Substitutions in a minibinder against a DUF1569 domain-containing protein

The target is a DUF1569 domain-containing protein from Flavobacteriaceae.

Target sequence: MKELNDLLNNLHSEISSFHKVNLAVSSGSVGWHIAHSLKTIDQTVMACKNSNPTEYQWHFNFKRFLFLSIAKKFPRGKAKAPKIVRPEGDISPETLALSFEKVRANLKNWESLDTNVHFPHPFFGDINKKETEKFLVLHTKHHWMIIKDILK

Starting binder sequence: FDLVKFLAQFNYDDLTPEQKKRLQRYGRLFAEFDFDAERDPEGRRRYIRLFEDLSRWLQRVKKELEAAR

Modelled complex:
């Protein structure tokens, strides 16, 4: 989880830039990408904590193989974020700071969770603790790279 | 050969049962790699070799699919 924490620190450092937009790069603002990343982490971690590890079975999934193992990056602009991970309400430095506190608190006991905690990803199927870590790093890095391009 | 582009464009369901089984074994092997293990020089070298092996095999699969059309 060190890489995810480093990415969270990077996102946090750009809270003051929350209003900036670059339509050549993305229709979302810097603040939108931060909020979306935080909501994705929070929703995913909560789903894993609520899962029953004895029900997990590994299955091959082609999109998961392609994006998590081979490409190790997500394409830009090919899909809209699912509604459950779209930010709700106002996006401001204050609301973003509270979202960081919530995410960091929810990550505290991640390492102690059973290896077979999992969540159902709409495109990747059920992904366990290790694959969830890969997903969260790649997804957060994807949005961090978009933020960096917005701010160029 | 652009492995990522080829995989993004082909239909998994067009593969033979034997080709699917082999691709699934690659899927399991790649799922075992950790991001931290990729920074290990030996682990990184094994990852690159596995990636190159997959690339060579997929080039053969591409030719087989084209010949079957």

Every structure and binding effect described here is computed, and none has been measured.

1. We begin with F10L, in a binder loop where the phenylalanine rests against the target's F62. Could this substitution cost the binder some of its grip? No, the predicted grip tightens. Leucine still meets F62, while elsewhere the binder's F30 gains a backbone hydrogen bond to target K134 and its L7 loses contact with target L66. A smaller hydrophobic side chain may let the binder settle more comfortably. F10L is carried forward into the parent, the best design so far, on which the next step is built.

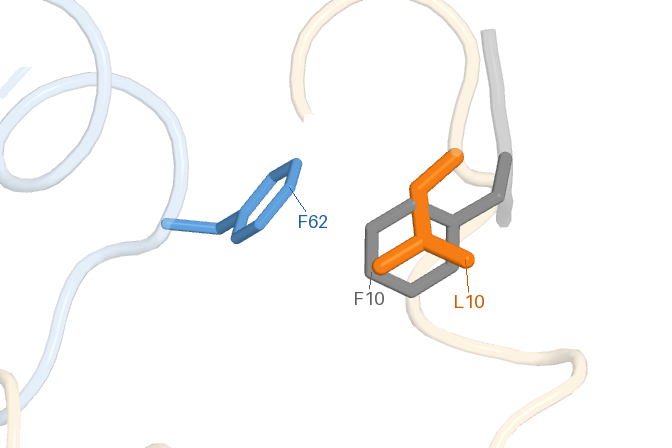
F10L is shown beside target F62, with the old side chain in gray, the new one in orange and the target in blue. These views use one predicted model apiece and draw its polar contacts as dashes; some don't hold up in repeat predictions, and the text doesn't count them.

2. L23, in the binder's second helix, lies against the target's F60, F62 and F65. Does the L23F variant bind more tightly than the parent does? No, it is predicted to bind less tightly. The new ring touches the same phenylalanines and the binder's L7 regains target L66, but binder D36 comes near the like charge of target E3, and binder Y47 leaves target K72. The extra bulk probably nudges the binder out of its preferred fit, so an aromatic patch need not call for an aromatic partner. We keep L23.

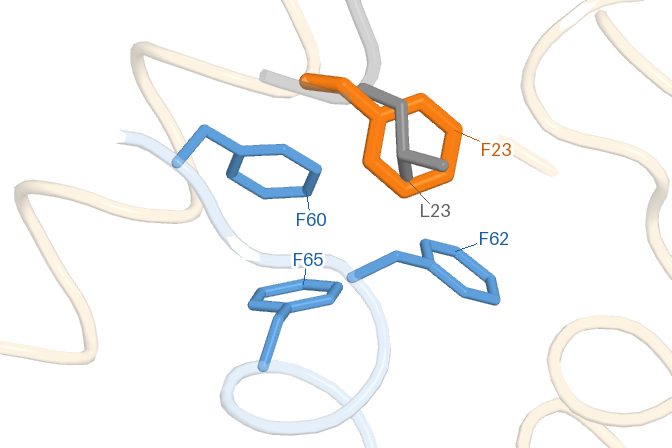
L23F is shown with target F60, F62 and F65.

3. Next door, the binder's Q24 leans on target F60. Does Q24A impair binding? No, predicted binding is left essentially intact. Alanine still reaches F60, which suggests that the part of the residue nearest the backbone is enough and the amide adds little. Binder Y47 again loses target K72, this time without evident cost, so that loss alone is unlikely to explain the previous step. The parent keeps Q24.

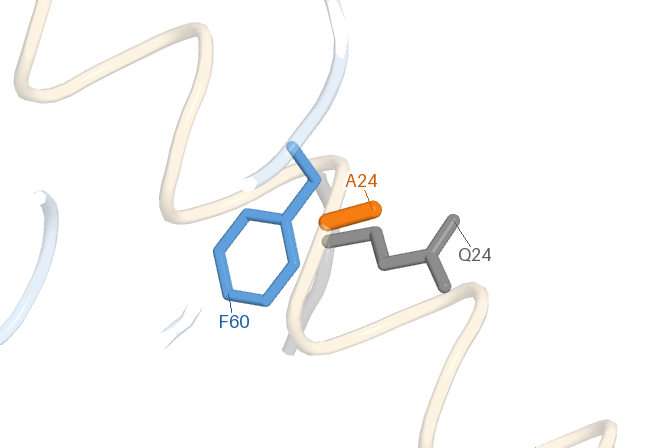
Q24A is shown with target F60.

4. Target F60 also meets Y12, in a binder loop. Does Y12A bring about stronger binding than the parent's? No, computed binding weakens sharply. The variant cannot be placed reliably on the target, so we have no new contacts to read. The likely reason is that a methyl group cannot replace the broad surface that the tyrosine ring offers F60, and the ring may also help hold its own loop in shape. Y12 stays.

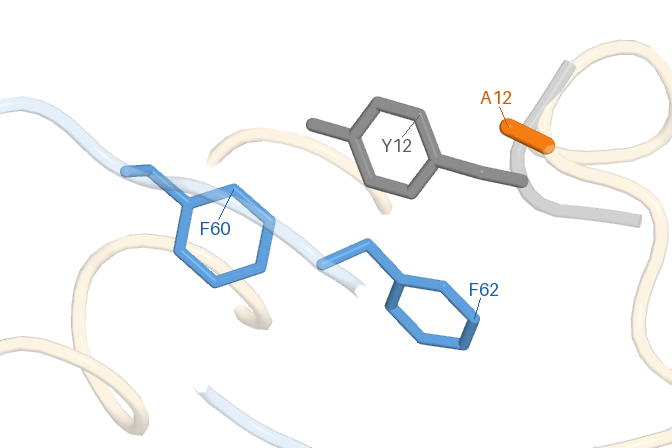
Y12A is shown with target F60 and F62, with the variant laid onto the parent's pose.

5. In the binder's first helix, L7 touches target F62 and I70. Could L7I, which only moves a branch of the side chain, loosen the binder's grip? Yes, the modelled grip loosens. Isoleucine keeps both partners and adds target L66, so the contacts do not explain the loss. One possibility is that branching next to the backbone suits this helical site less well than leucine's shape does. We retain L7.

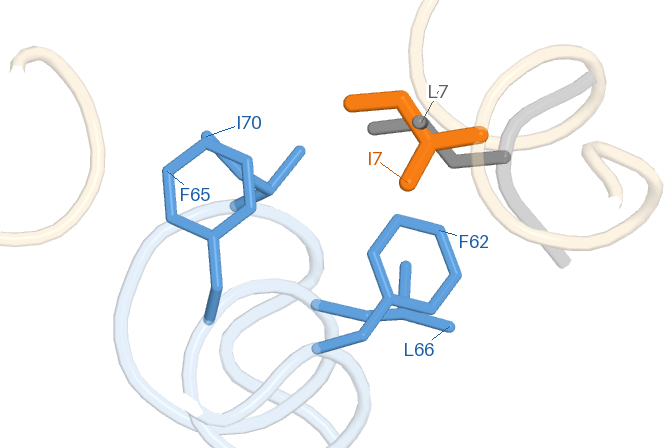
L7I is shown with target F62, F65, L66 and I70.

6. One turn earlier in that helix, the binder's V4 sits against target A71. Does the V4I variant bind more tightly than the parent? No, it is expected to bind about as tightly. Isoleucine meets A71 just as valine does and picks up no new partner. There seems to be room for the extra carbon but little for it to do, and V4 remains.

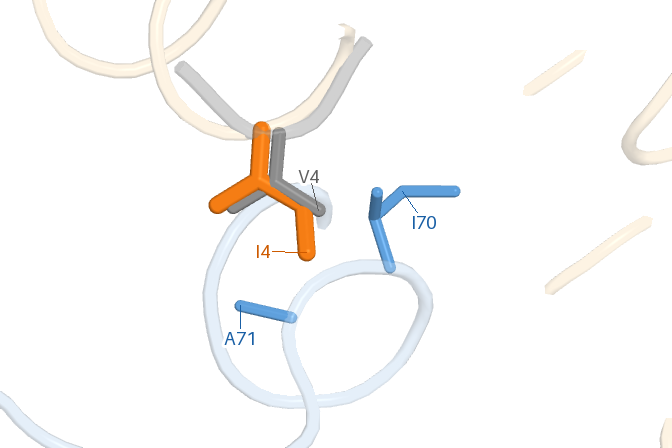
V4I is shown with target I70 and A71.

7. L54, in the binder's third helix, only grazes target F65 and I70. Does L54K impair binding? Yes, predicted binding is severely impaired, and no dependable bound arrangement emerges. Lysine would bring a charge beside nonpolar target residues, where shedding water is costly, and it may also disturb the packing of the binder's own helices. Light contact with the target does not mean a position is free to change. The parent keeps L54.

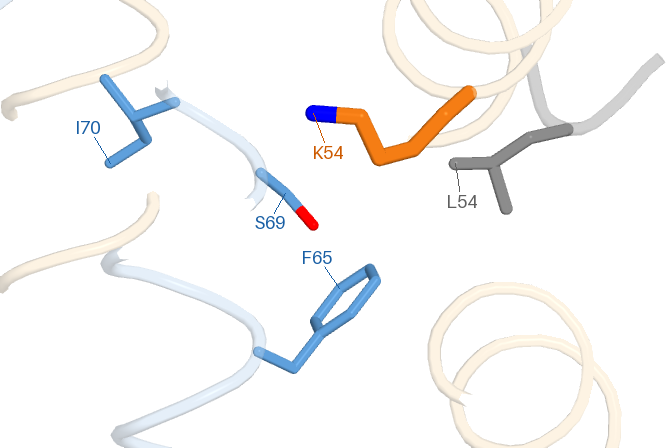
L54K is shown with target F65, S69 and I70.

8. On the same helix, the binder's E52 makes no lasting contact with the target. Does E52A lead to stronger binding? No, computed binding roughly matches the parent's. Alanine makes no lasting contact either. The position probably lies outside the interface, and both residues are comfortable in a helix, so there is little to gain or lose. We leave E52 in place.

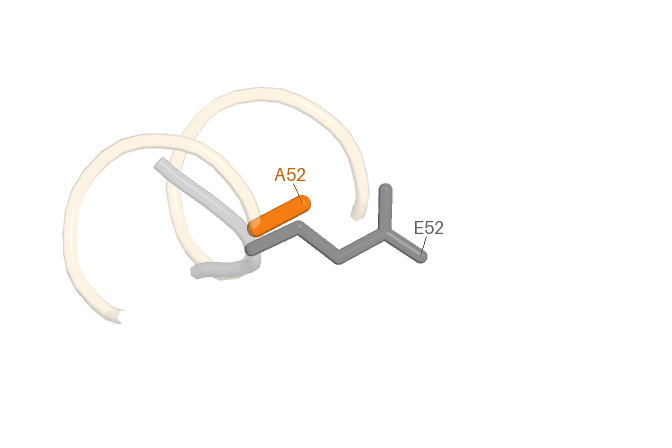
E52A is shown with no target residue close enough to be drawn.

9. We return to the binder's L10, which rests on target F62. Could L10I cost the binder some grip? No, the predicted grip stays much as before. Isoleucine only brushes F62, so close contact with that ring may matter less here than having a hydrophobic side chain of moderate size. The same exchange is unfavorable at helical position 7, and a loop perhaps accommodates the branching more easily. L10 stays in the parent.

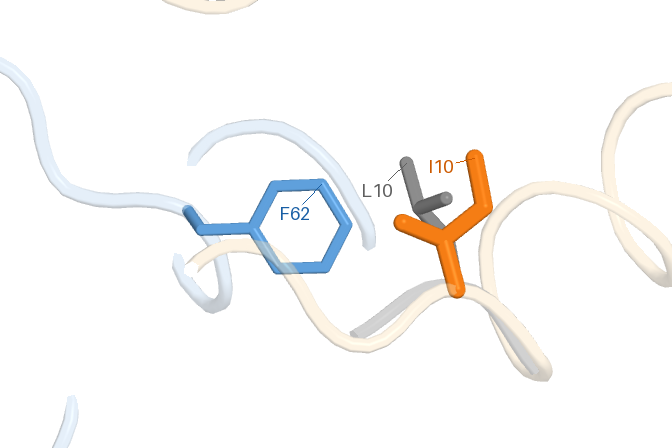
L10I is shown with target F62.

10. G27, in the binder's second helix, makes only glancing contact with target W58, F60 and F65. Does the G27M variant hold the target more tightly than the parent does? No, it is predicted to bind far less tightly, and the modelled complex is too uncertain to give contacts. Having no side chain, glycine plausibly lets the helix lie close to the target's aromatic rings, whereas methionine would need space that they already occupy. We keep G27.

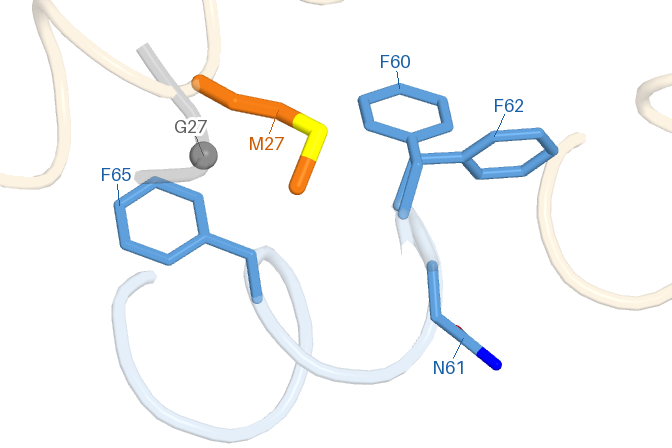
G27M is shown with target F60, N61, F62 and F65.

11. Now consider the binder's L7 again, against target F62 and I70. Does L7W impair binding? Yes, computed binding suffers greatly, and the variant has no trustworthy placement on the target. The large, rigid indole is probably too much for this space. Taken with L7I, the result suggests that hydrophobicity alone is not enough at this position and that leucine's size and shape both count. L7 remains.

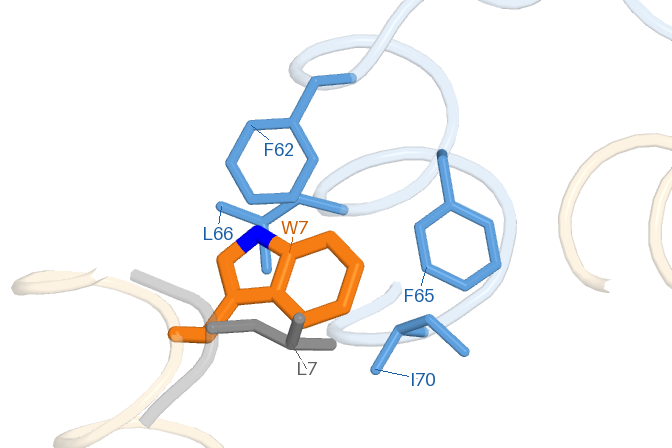
L7W is shown with target F62, F65, L66 and I70, with the variant laid onto the parent's pose.

12. In the current parent, the loop residue F35 just skims target K72. Does F35A bring about stronger binding? Yes, much stronger binding is predicted. Alanine now nestles against E133 and K134, on a target helix. A reasonable inference is that the ring contributes little while getting in the way, and that a small side chain lets the loop lie against this helix. F35A is carried forward alongside F10L.

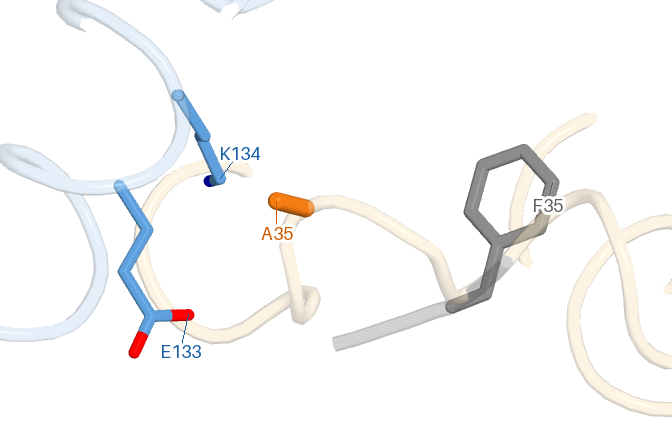
F35A is shown with target E133 and K134, with the F35 binder laid onto the variant's pose.

13. In the same binder loop, F33 makes a backbone hydrogen bond to target K134. Could F33R cost the binder some of its hold? Yes, the predicted hold loosens. Arginine finds no stable partner on the target, the binder's F30 and A31 also lose their backbone hydrogen bonds to K134, and A31 parts from target E131. Binder D34 gains a salt bridge with K134 and binder L54 settles against target F65, but these apparently do not compensate. The phenylalanine may shape the loop so that the backbone can engage K134, which would explain how a side-chain change undoes backbone bonds. We retain F33.

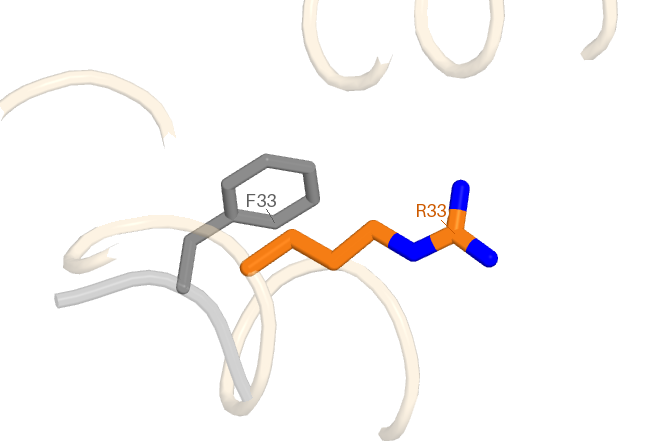
F33R is shown with the parent laid onto the variant's pose and no target residue close enough to be drawn.

14. F51, in the binder's third helix, presses against target I70. Does the F51Y variant bind more tightly than the parent? Yes, it is predicted to bind more tightly. Tyrosine keeps the contact with I70, the binder's L3 and V4 now reach that residue too, and its L7 meets target L66, although a salt bridge between binder R39 and target E3 is lost. No hydrogen bond from the new hydroxyl to the target appears, so the benefit may be indirect, through better seating of the first helix on the hydrophobic surface. F51Y joins the parent.

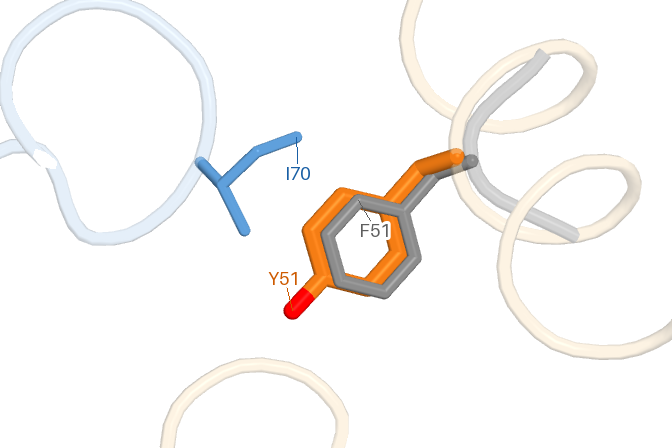
F51Y is shown with target I70.

15. The binder's L10 still lies against target F62. Does L10W produce stronger binding than the parent's? No, modelled binding weakens. Tryptophan holds no consistent contact with the target, while binder L7 loses target F65 and binder L54 loses target I70. Leucine and isoleucine fare about equally here, and leucine outdoes both phenylalanine and tryptophan, so aromatic bulk probably fits poorly and unsettles nearby packing. We keep L10.

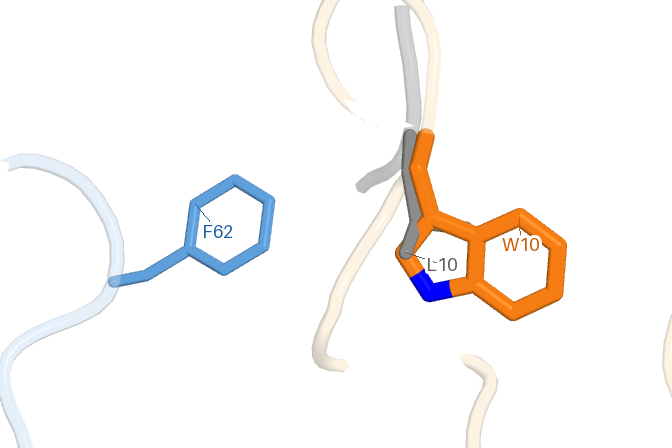
L10W is shown with target F62.

16. Back in the second helix, the binder's L23 sits among target F60, F62 and F65. Does L23N impair binding? Yes, predicted binding is badly impaired, and the position of the binder becomes too doubtful to interpret. Asparagine is close to leucine in size, but its amide would likely lack good hydrogen-bond partners among these rings. Together with L23F, this points to a site that needs a nonpolar side chain of limited bulk. L23 stays.

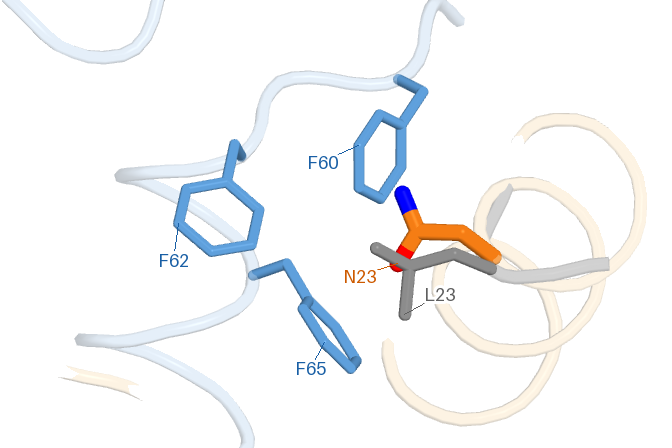
L23N is shown with target F60, F62 and F65, with the variant laid onto the parent's pose.

The best design of the series carries F10L, F35A and F51Y. It is predicted to bind far better than the starting design, and its interface is modelled with confidence.

Final binder sequence: FDLVKFLAQLNYDDLTPEQKKRLQRYGRLFAEFDADAERDPEGRRRYIRLYEDLSRWLQRVKKELEAAR

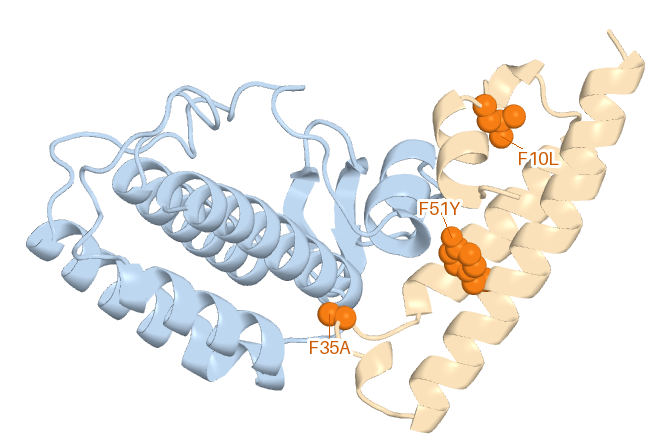
The whole final complex is shown with the target in pale blue, the binder in pale orange and the side chains from F10L, F35A and F51Y as orange spheres.

So what does this target want from a binder? The predictions favor closely fitted hydrophobic cover for the surface formed by its W58, F60, F62, F65, L66 and I70. On the binder, that means leucine at positions 7 and 23, leucine or isoleucine at 10, and the ring of Y12 against target F60. Around target I70, they favor tyrosine over phenylalanine at binder position 51 and leucine over lysine at 54. Binder F30 also lies on this surface, and binder Y47 hydrogen-bonds to the backbone of target S69, though no substitution tests either one.

At the target helix bearing K130, E133 and K134, the predictions favor a closely approaching binder loop, with a small alanine at 35, phenylalanine at 33, and backbone hydrogen bonds from binder F30, A31 and F33 to target K134. Salt bridges from binder D34, E38 and R39 to target K130, K72 and D6, respectively, accompany this fit, but their individual worth is untested. Binder positions 4, 24 and 52 tolerate the substitutions tried.

The predictions weigh against aromatic bulk at binder positions 7, 10, 23 and 35, isoleucine at 7, a long side chain in place of G27, and removal of the ring at 12. They also disfavor the polar or charged replacements tried at 23, 33 and 54. Overall, they favor nonpolar side chains sized to the space available, with small residues where the binder's backbone comes close to the target.